Redesigning an antibody Fv against an L7ae-like ribosomal protein

The target is the 50S ribosomal protein L7ae-like protein from Bacillota: MLSKIDPNSRFVGFKQSKRAIENGDASCAYIAEDCEPQMRQYLETLCRNHNVKIEYLPTMKQLGTECGIEVDAAVAVIRQSH

The starting binder is an antibody Fv: VH: EVQLVQSGAEVKKPGESLKISCKGSGYSSTSYMIGWVRQMPGKGLEWMGIIHLGGRKKRYSPSFQGQVTISADKSISTAYLQWSSLKASDTAMYYCARGPDDTTSLPFWGQGTLVTVSS VL: DIQMTQSPSSLSASVGDRVTITCRASQSIDDFLNWYQQKPGKAPKLLIYAGDFLQSGVPSRFSGSGSGTDFTLTISSLQPEDFATYYCQQDESEPFTFGQGTKVEVK

The target site includes a helix carrying F14, K15, K18 and R19, a mostly helical stretch from E36 to Y42, and a loop running through E70, V71 and D72. Binder residues are marked heavy or light, and numbering is sequential along each chain. Every structure and effect described here is a computed prediction that no experiment has verified.

Q: Do heavy D101W and light A50S disrupt the binder's association with the target?

A: Yes, predicted association is disrupted. Heavy D101 in CDR-H3 only skims target V71 through A74, while light A50 in CDR-L2 rests against target F14. The variant cannot be placed reliably on the target, so its contacts offer no explanation.

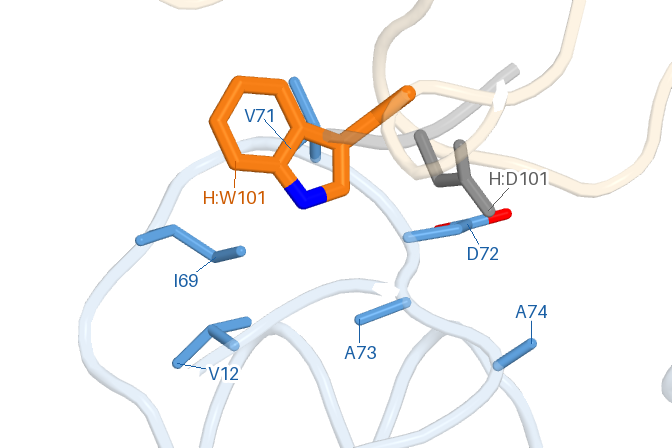
Heavy D101W near target V12, I69 and V71 through A74, with the old side chain gray, the new one orange and target residues blue. The close-ups each come from a single predicted structure, whose polar contacts are dashed; the text goes by what most predictions agree on, which may be fewer bonds.

Q: Do heavy S31T and light S56P weaken or strengthen binding?

A: They weaken predicted binding. Heavy S31 in CDR-H1 grazes target E70 and V71, and light S56 in CDR-L2 grazes target E36. Again the new pose is too uncertain to interpret. The starting design remains the running best.

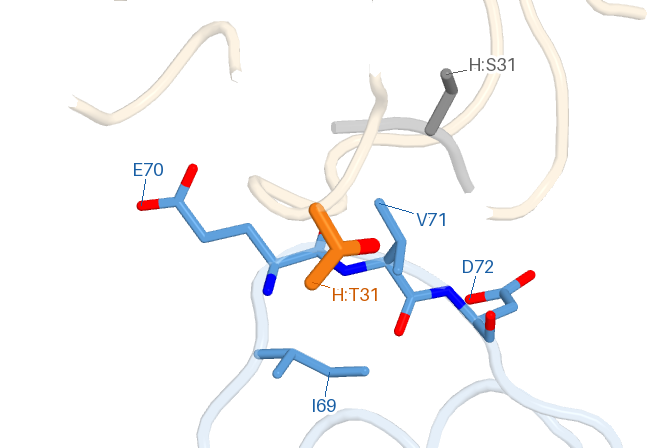
Heavy S31T, laid onto the earlier pose, beside target I69 through D72.

Q: Does light F53L sacrifice binding strength?

A: No, predicted strength improves, giving a new running best. The CDR-L2 phenylalanine lies against target Q38, M39 and Y42, while leucine keeps only Y42. Light Y49 gains a hydrogen bond to the target M39 backbone, the light S56 backbone bonds to target E36, and heavy T103 meets target F14, although light L54 loses its bond to target Q38. The smaller side chain may let its neighbours settle closer.

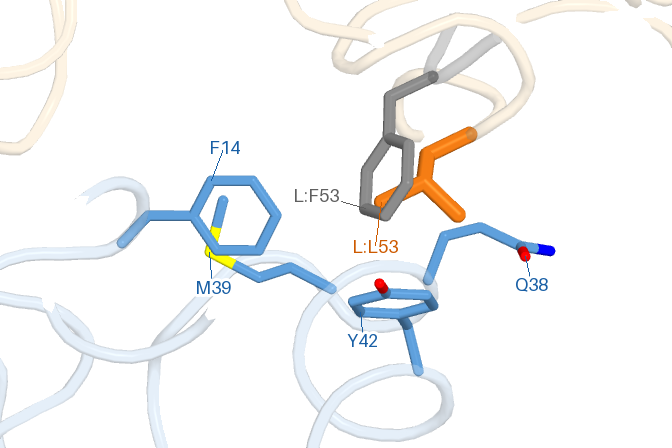
Light F53L among target F14, Q38, M39 and Y42.

Q: Do light Q55F and D91S reduce the binder's affinity?

A: No, they raise predicted affinity, and both carry forward. Light F55 in CDR-L2 leans on target E36, which glutamine hardly reaches. Light S91 in CDR-L3 keeps the backbone hydrogen bond to target K15. Light L53 and L54 recover contact with target Q38, while heavy S31 loses a backbone bond to target D72 and heavy T103 leaves target F14. Better CDR-L2 packing may explain the gain, but neither replacement is tested alone.

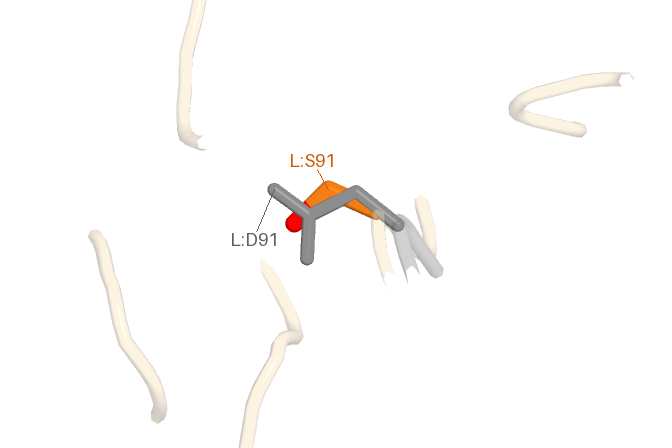
Light D91S, with no target residue close enough to draw.

Q: With light D31W and F32W, would you call the result a stronger or weaker binder?

A: Weaker, the model predicts. In CDR-L1, light W31 trades a salt bridge with target K18 for packing against F14, K18 and Y42. Light W32 touches target F14, K15 and K18, just as phenylalanine does. Contacts also appear elsewhere, so the loss has no obvious source, though adjacent tryptophans may be too bulky.

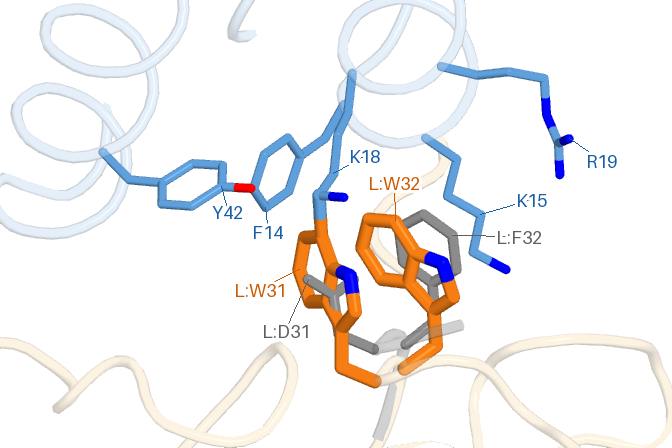
Light D31W and F32W against target F14, K15, K18, R19 and Y42.

Q: Could you tell me whether heavy D101H weakens or strengthens the binder's grip?

A: Neither; the predicted grip is essentially unchanged. Histidine nestles against target V12, I69 and V71, where aspartate only brushes F14 and D72. The extra packing brings no clear benefit, and the running best stands.

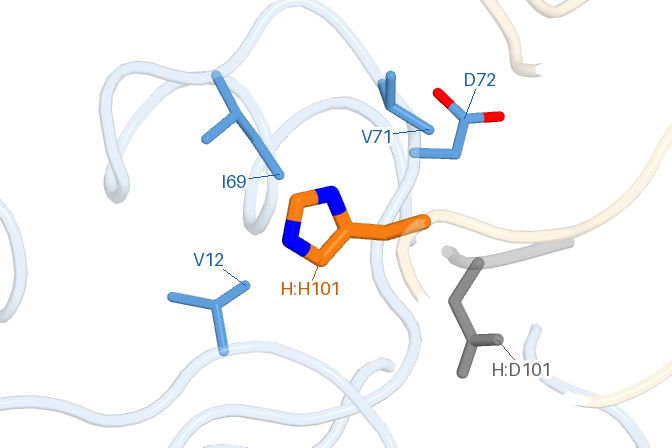
Heavy D101H near target V12, I69, V71 and D72, with the old binder laid onto the new pose.

Q: Does heavy S31A disrupt association with the target?

A: No, modelled association is about the same. Alanine keeps serine's contact with target E70, adds V71 and forms a backbone-to-backbone hydrogen bond with D72. These additions make no evident difference, and the replacement is not kept.

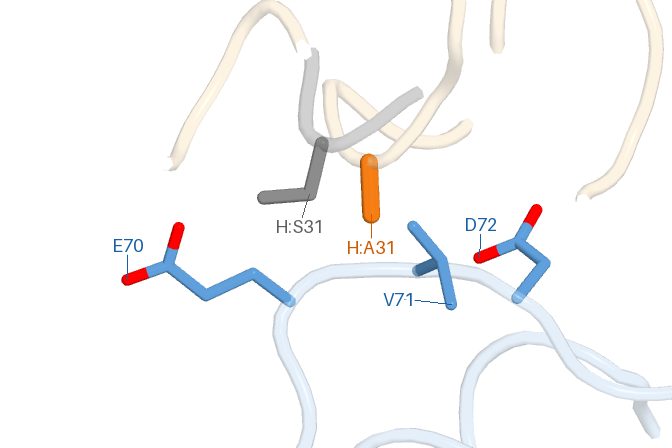
Heavy S31A beside target E70, V71 and D72.

Q: Do heavy R56P and D102S weaken or strengthen binding?

A: They weaken it in the model. Heavy R56 in CDR-H2 forms a salt bridge with target E70, whereas proline makes no lasting contact. Heavy 102 in CDR-H3 merely shifts from grazing target D72 to grazing G13. The lost charge pair seems the likelier cause, and both replacements are dropped.

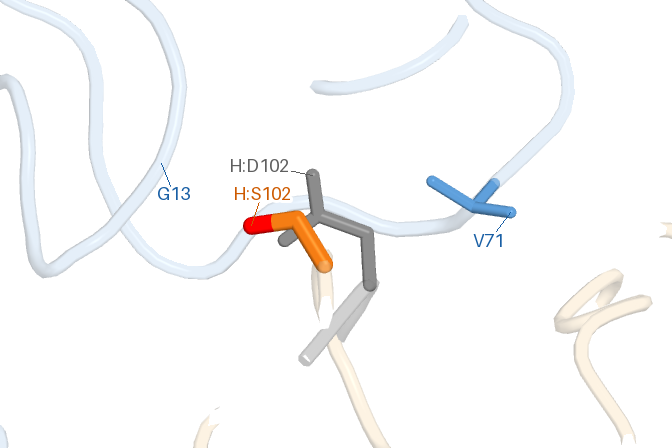
Heavy D102S near target G13 and V71.

Q: Do light L53V and F55W sacrifice binding strength?

A: Yes, a great deal of predicted strength is lost. Light V53 keeps target Y42 but loses leucine's contact with Q38, while light W55 still leans on target E36. Heavy S29 and S31 gain hydrogen bonds to target D72, but light D31 now sits near the like-charged target E22. Altered CDR-L2 packing and that repulsion may both contribute.

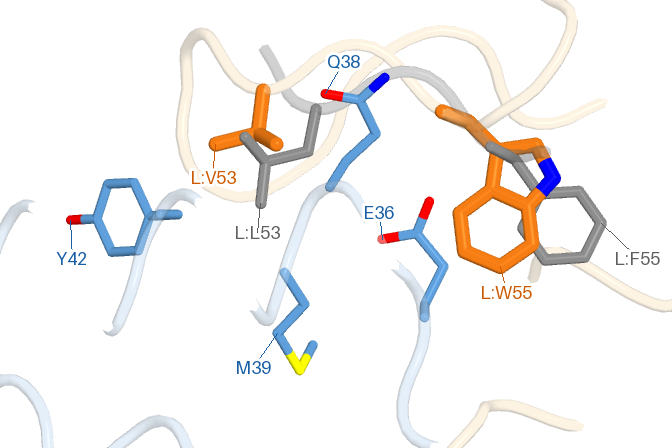
Light L53V and F55W against target E36, Q38, M39 and Y42.

Q: Do heavy S31G and G54S reduce affinity for the target?

A: No, they raise computed affinity, and both join the running best. Heavy G31 exchanges packing against target E70 for a backbone-to-backbone hydrogen bond with D72. In CDR-H2, heavy S54 hydrogen-bonds to target E70, which glycine scarcely reaches. A hydroxyl suits that carboxylate, and since heavy S31A makes the D72 bond without benefit, the new serine may matter more.

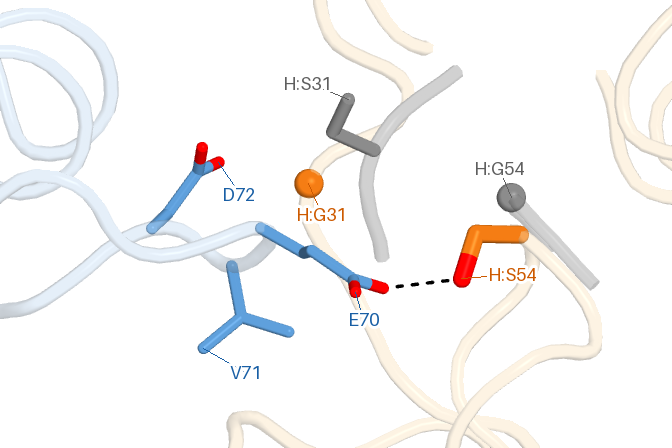
Heavy S31G and G54S beside target E70, V71 and D72.

Q: Would heavy Y32F and light D30Q make a stronger or weaker binder?

A: A weaker one, by prediction. Heavy 32 in CDR-H1 stays at the fringe of the target loop with either ring. Light D30 in CDR-L1 has a salt bridge with target R19, which neutral glutamine reduces to a faint touch. That plausibly accounts for the loss.

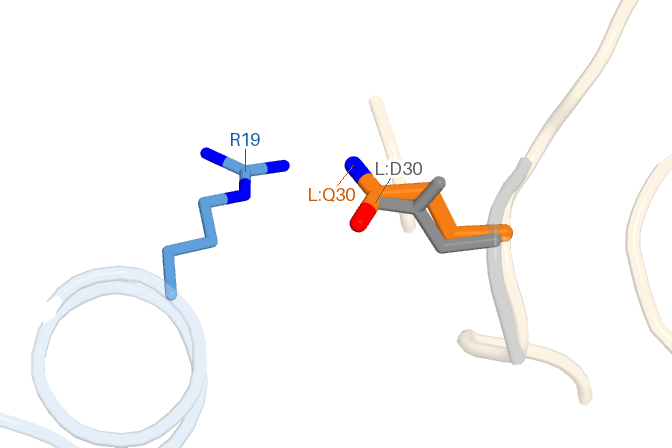
Light D30Q beside target R19.

Q: Can you say whether heavy T30G and light L53H loosen or tighten the grip?

A: They loosen the predicted grip greatly. Heavy 30 in CDR-H1 remains marginal near target E70, and light H53 keeps target Y42 but loses Q38. Heavy D102 gains contact with target F14, but hydrogen bonds vanish from heavy G31, heavy S54 and light Y49 to target D72, E70 and M39, respectively. A more flexible heavy loop or a polar ring at light 53 could be unsettling the fit.

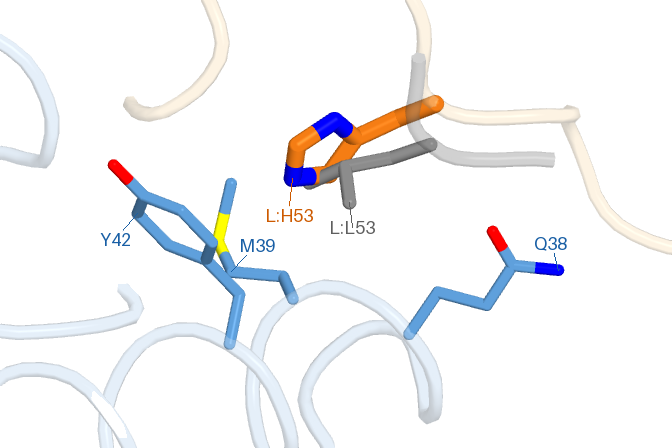
Light L53H near target Q38, M39 and Y42.

Q: Do heavy T30H and light D30Q disrupt association?

A: Yes, computed association suffers. Where heavy T30 skims target E70, histidine presses against K61 and E70 through D72 and bonds to the loop's backbone, as does heavy H52. However, heavy G31 and S54 lose their hydrogen bonds, heavy H52 leaves target V71, and light Q30 again forfeits the salt bridge to target R19. The new contacts apparently fail to repay those losses.

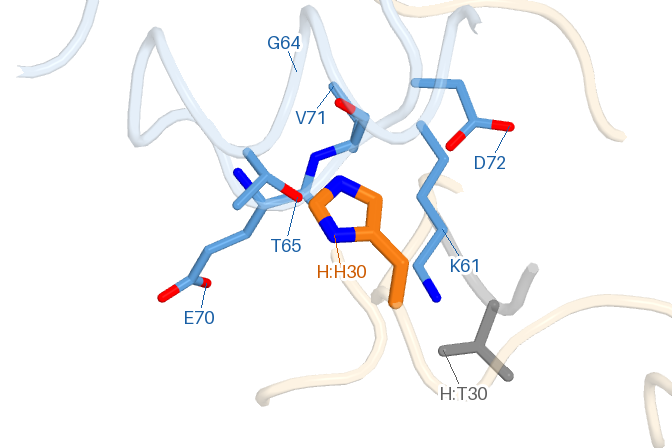
Heavy T30H among target K61, G64, T65 and E70 through D72.

Q: Do heavy Y32R and D102N weaken or strengthen binding?

A: They are predicted to weaken it. Both original residues touch the target only lightly. Heavy R32 now lies against target E70 and bonds to its backbone, and heavy N102 meets target V71. Meanwhile heavy G31 loses its bond to target D72 and heavy H52 its packing against V71, which suggests another unprofitable exchange.

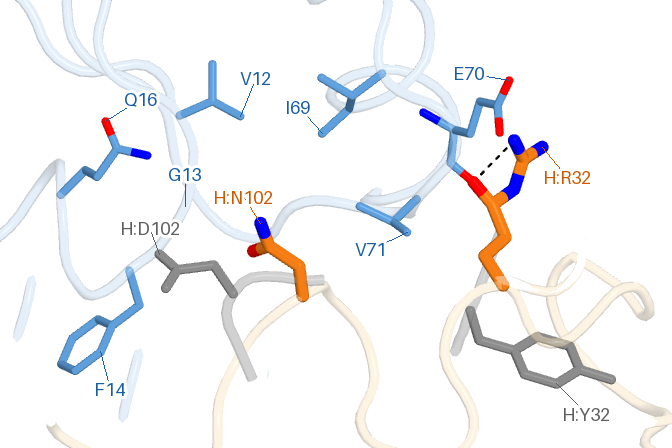
Heavy Y32R and D102N near target V12 through F14, Q16 and I69 through V71.

Q: Do light L54R and E92Q sacrifice binding strength?

A: Yes, modelled strength falls. Light 54 keeps its backbone bond to target Q38, and light 92 in CDR-L3 keeps its own to target K15. But light Q92 offers target R19 only a hydrogen bond in place of a salt bridge, and heavy S54 loses its bond to target E70. R19 again seems to prefer an acidic partner.

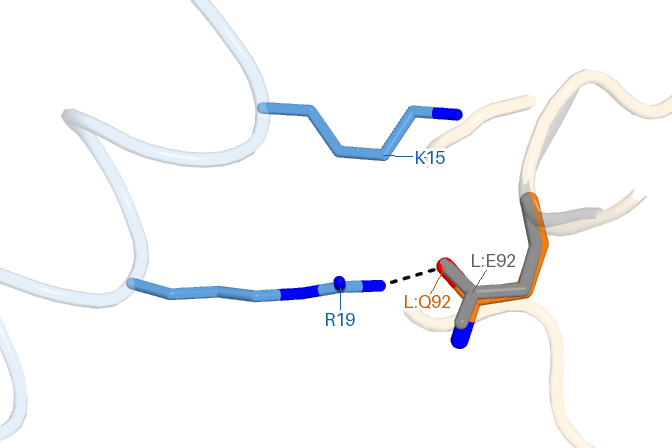
Light E92Q beside target K15 and R19.

Q: Do heavy Y32W and D102P reduce affinity?

A: Yes, they reduce expected affinity. Heavy W32, like tyrosine, only grazes the target loop. Heavy P102 gives up aspartate's faint contacts along target V12 through Q16. Such small changes explain little, though proline may distort CDR-H3.

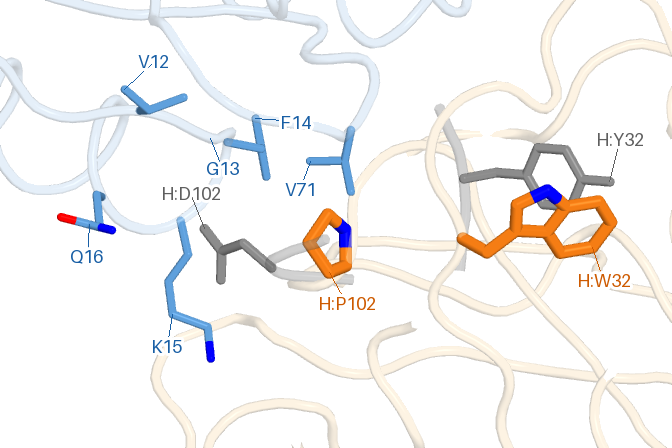
Heavy Y32W and D102P near target V12 through Q16 and V71.

Q: With light D31I, would you expect a stronger or weaker binder?

A: Stronger, the model says, and it becomes the running best. Isoleucine gives up the salt bridge with target K18 to pack against F14, K18 and Y42. The aromatic rings and lysine's hydrocarbon stem probably welcome a compact nonpolar group. Tryptophan reaches the same residues in an earlier, losing step, so its bulk or the accompanying light F32W may be at fault there.

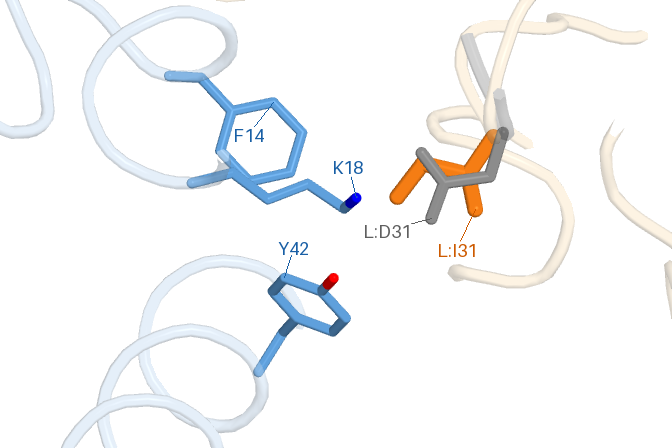
Light D31I against target F14, K18 and Y42.

Q: Could you tell me whether heavy M33F and S54A weaken or strengthen the grip?

A: Neither; the computed grip is about the same, and the pair is not kept. Heavy F33 in CDR-H1 loses methionine's packing against target V71, and heavy A54 cannot make serine's hydrogen bond to target E70. The contacts do not explain this tolerance, which cautions against crediting that bond alone for the earlier gain.

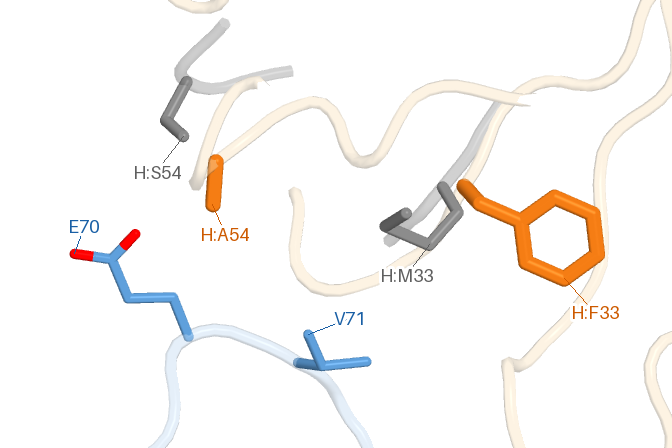
Heavy M33F and S54A near target E70 and V71.

The overall best design carries heavy S31G and G54S with light D31I, F53L, Q55F and D91S. It has a confidently modelled interface and is predicted to bind far better than the start: VH: EVQLVQSGAEVKKPGESLKISCKGSGYSSTGYMIGWVRQMPGKGLEWMGIIHLSGRKKRYSPSFQGQVTISADKSISTAYLQWSSLKASDTAMYYCARGPDDTTSLPFWGQGTLVTVSS VL: DIQMTQSPSSLSASVGDRVTITCRASQSIDIFLNWYQQKPGKAPKLLIYAGDLLFSGVPSRFSGSGSGTDFTLTISSLQPEDFATYYCQQSESEPFTFGQGTKVEVK

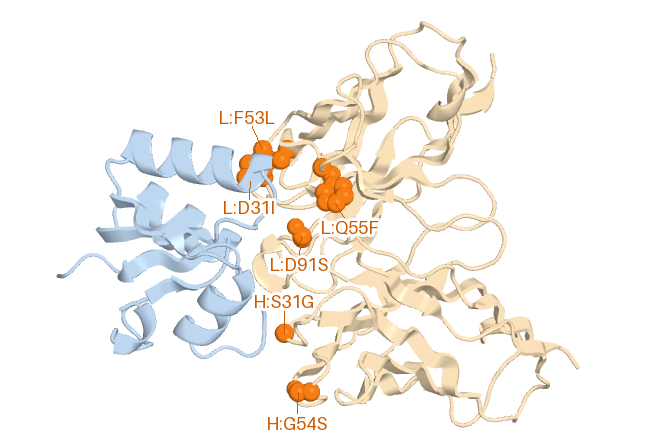
The final complex, with the target pale blue, the binder pale orange and side chains that differ from the start as orange spheres.

For this target, the predictions favor medium-sized nonpolar side chains around F14 and Y42. Light I31 and L53 have the clearest support, since each helps as a lone replacement. Light F32, Y49 and A50 complete that surface, while light F55, favored together with light S91, rests on target E36.

The predictions also favor keeping charge pairs: acidic light D30 and E92 facing target R19, and basic heavy R56 facing target E70, although each is only tested alongside another change. At the target's E70 to D72 loop, small heavy G31 and S54 help as a pair, though the serine's hydrogen bond appears dispensable.

The combinations to avoid include adjacent tryptophans in CDR-L1, those that put proline into contact loops, and those that gain heavy-chain contacts by displacing existing ones. The largest predicted losses both come from pairs that replace light L53, so leucine is the safest choice there.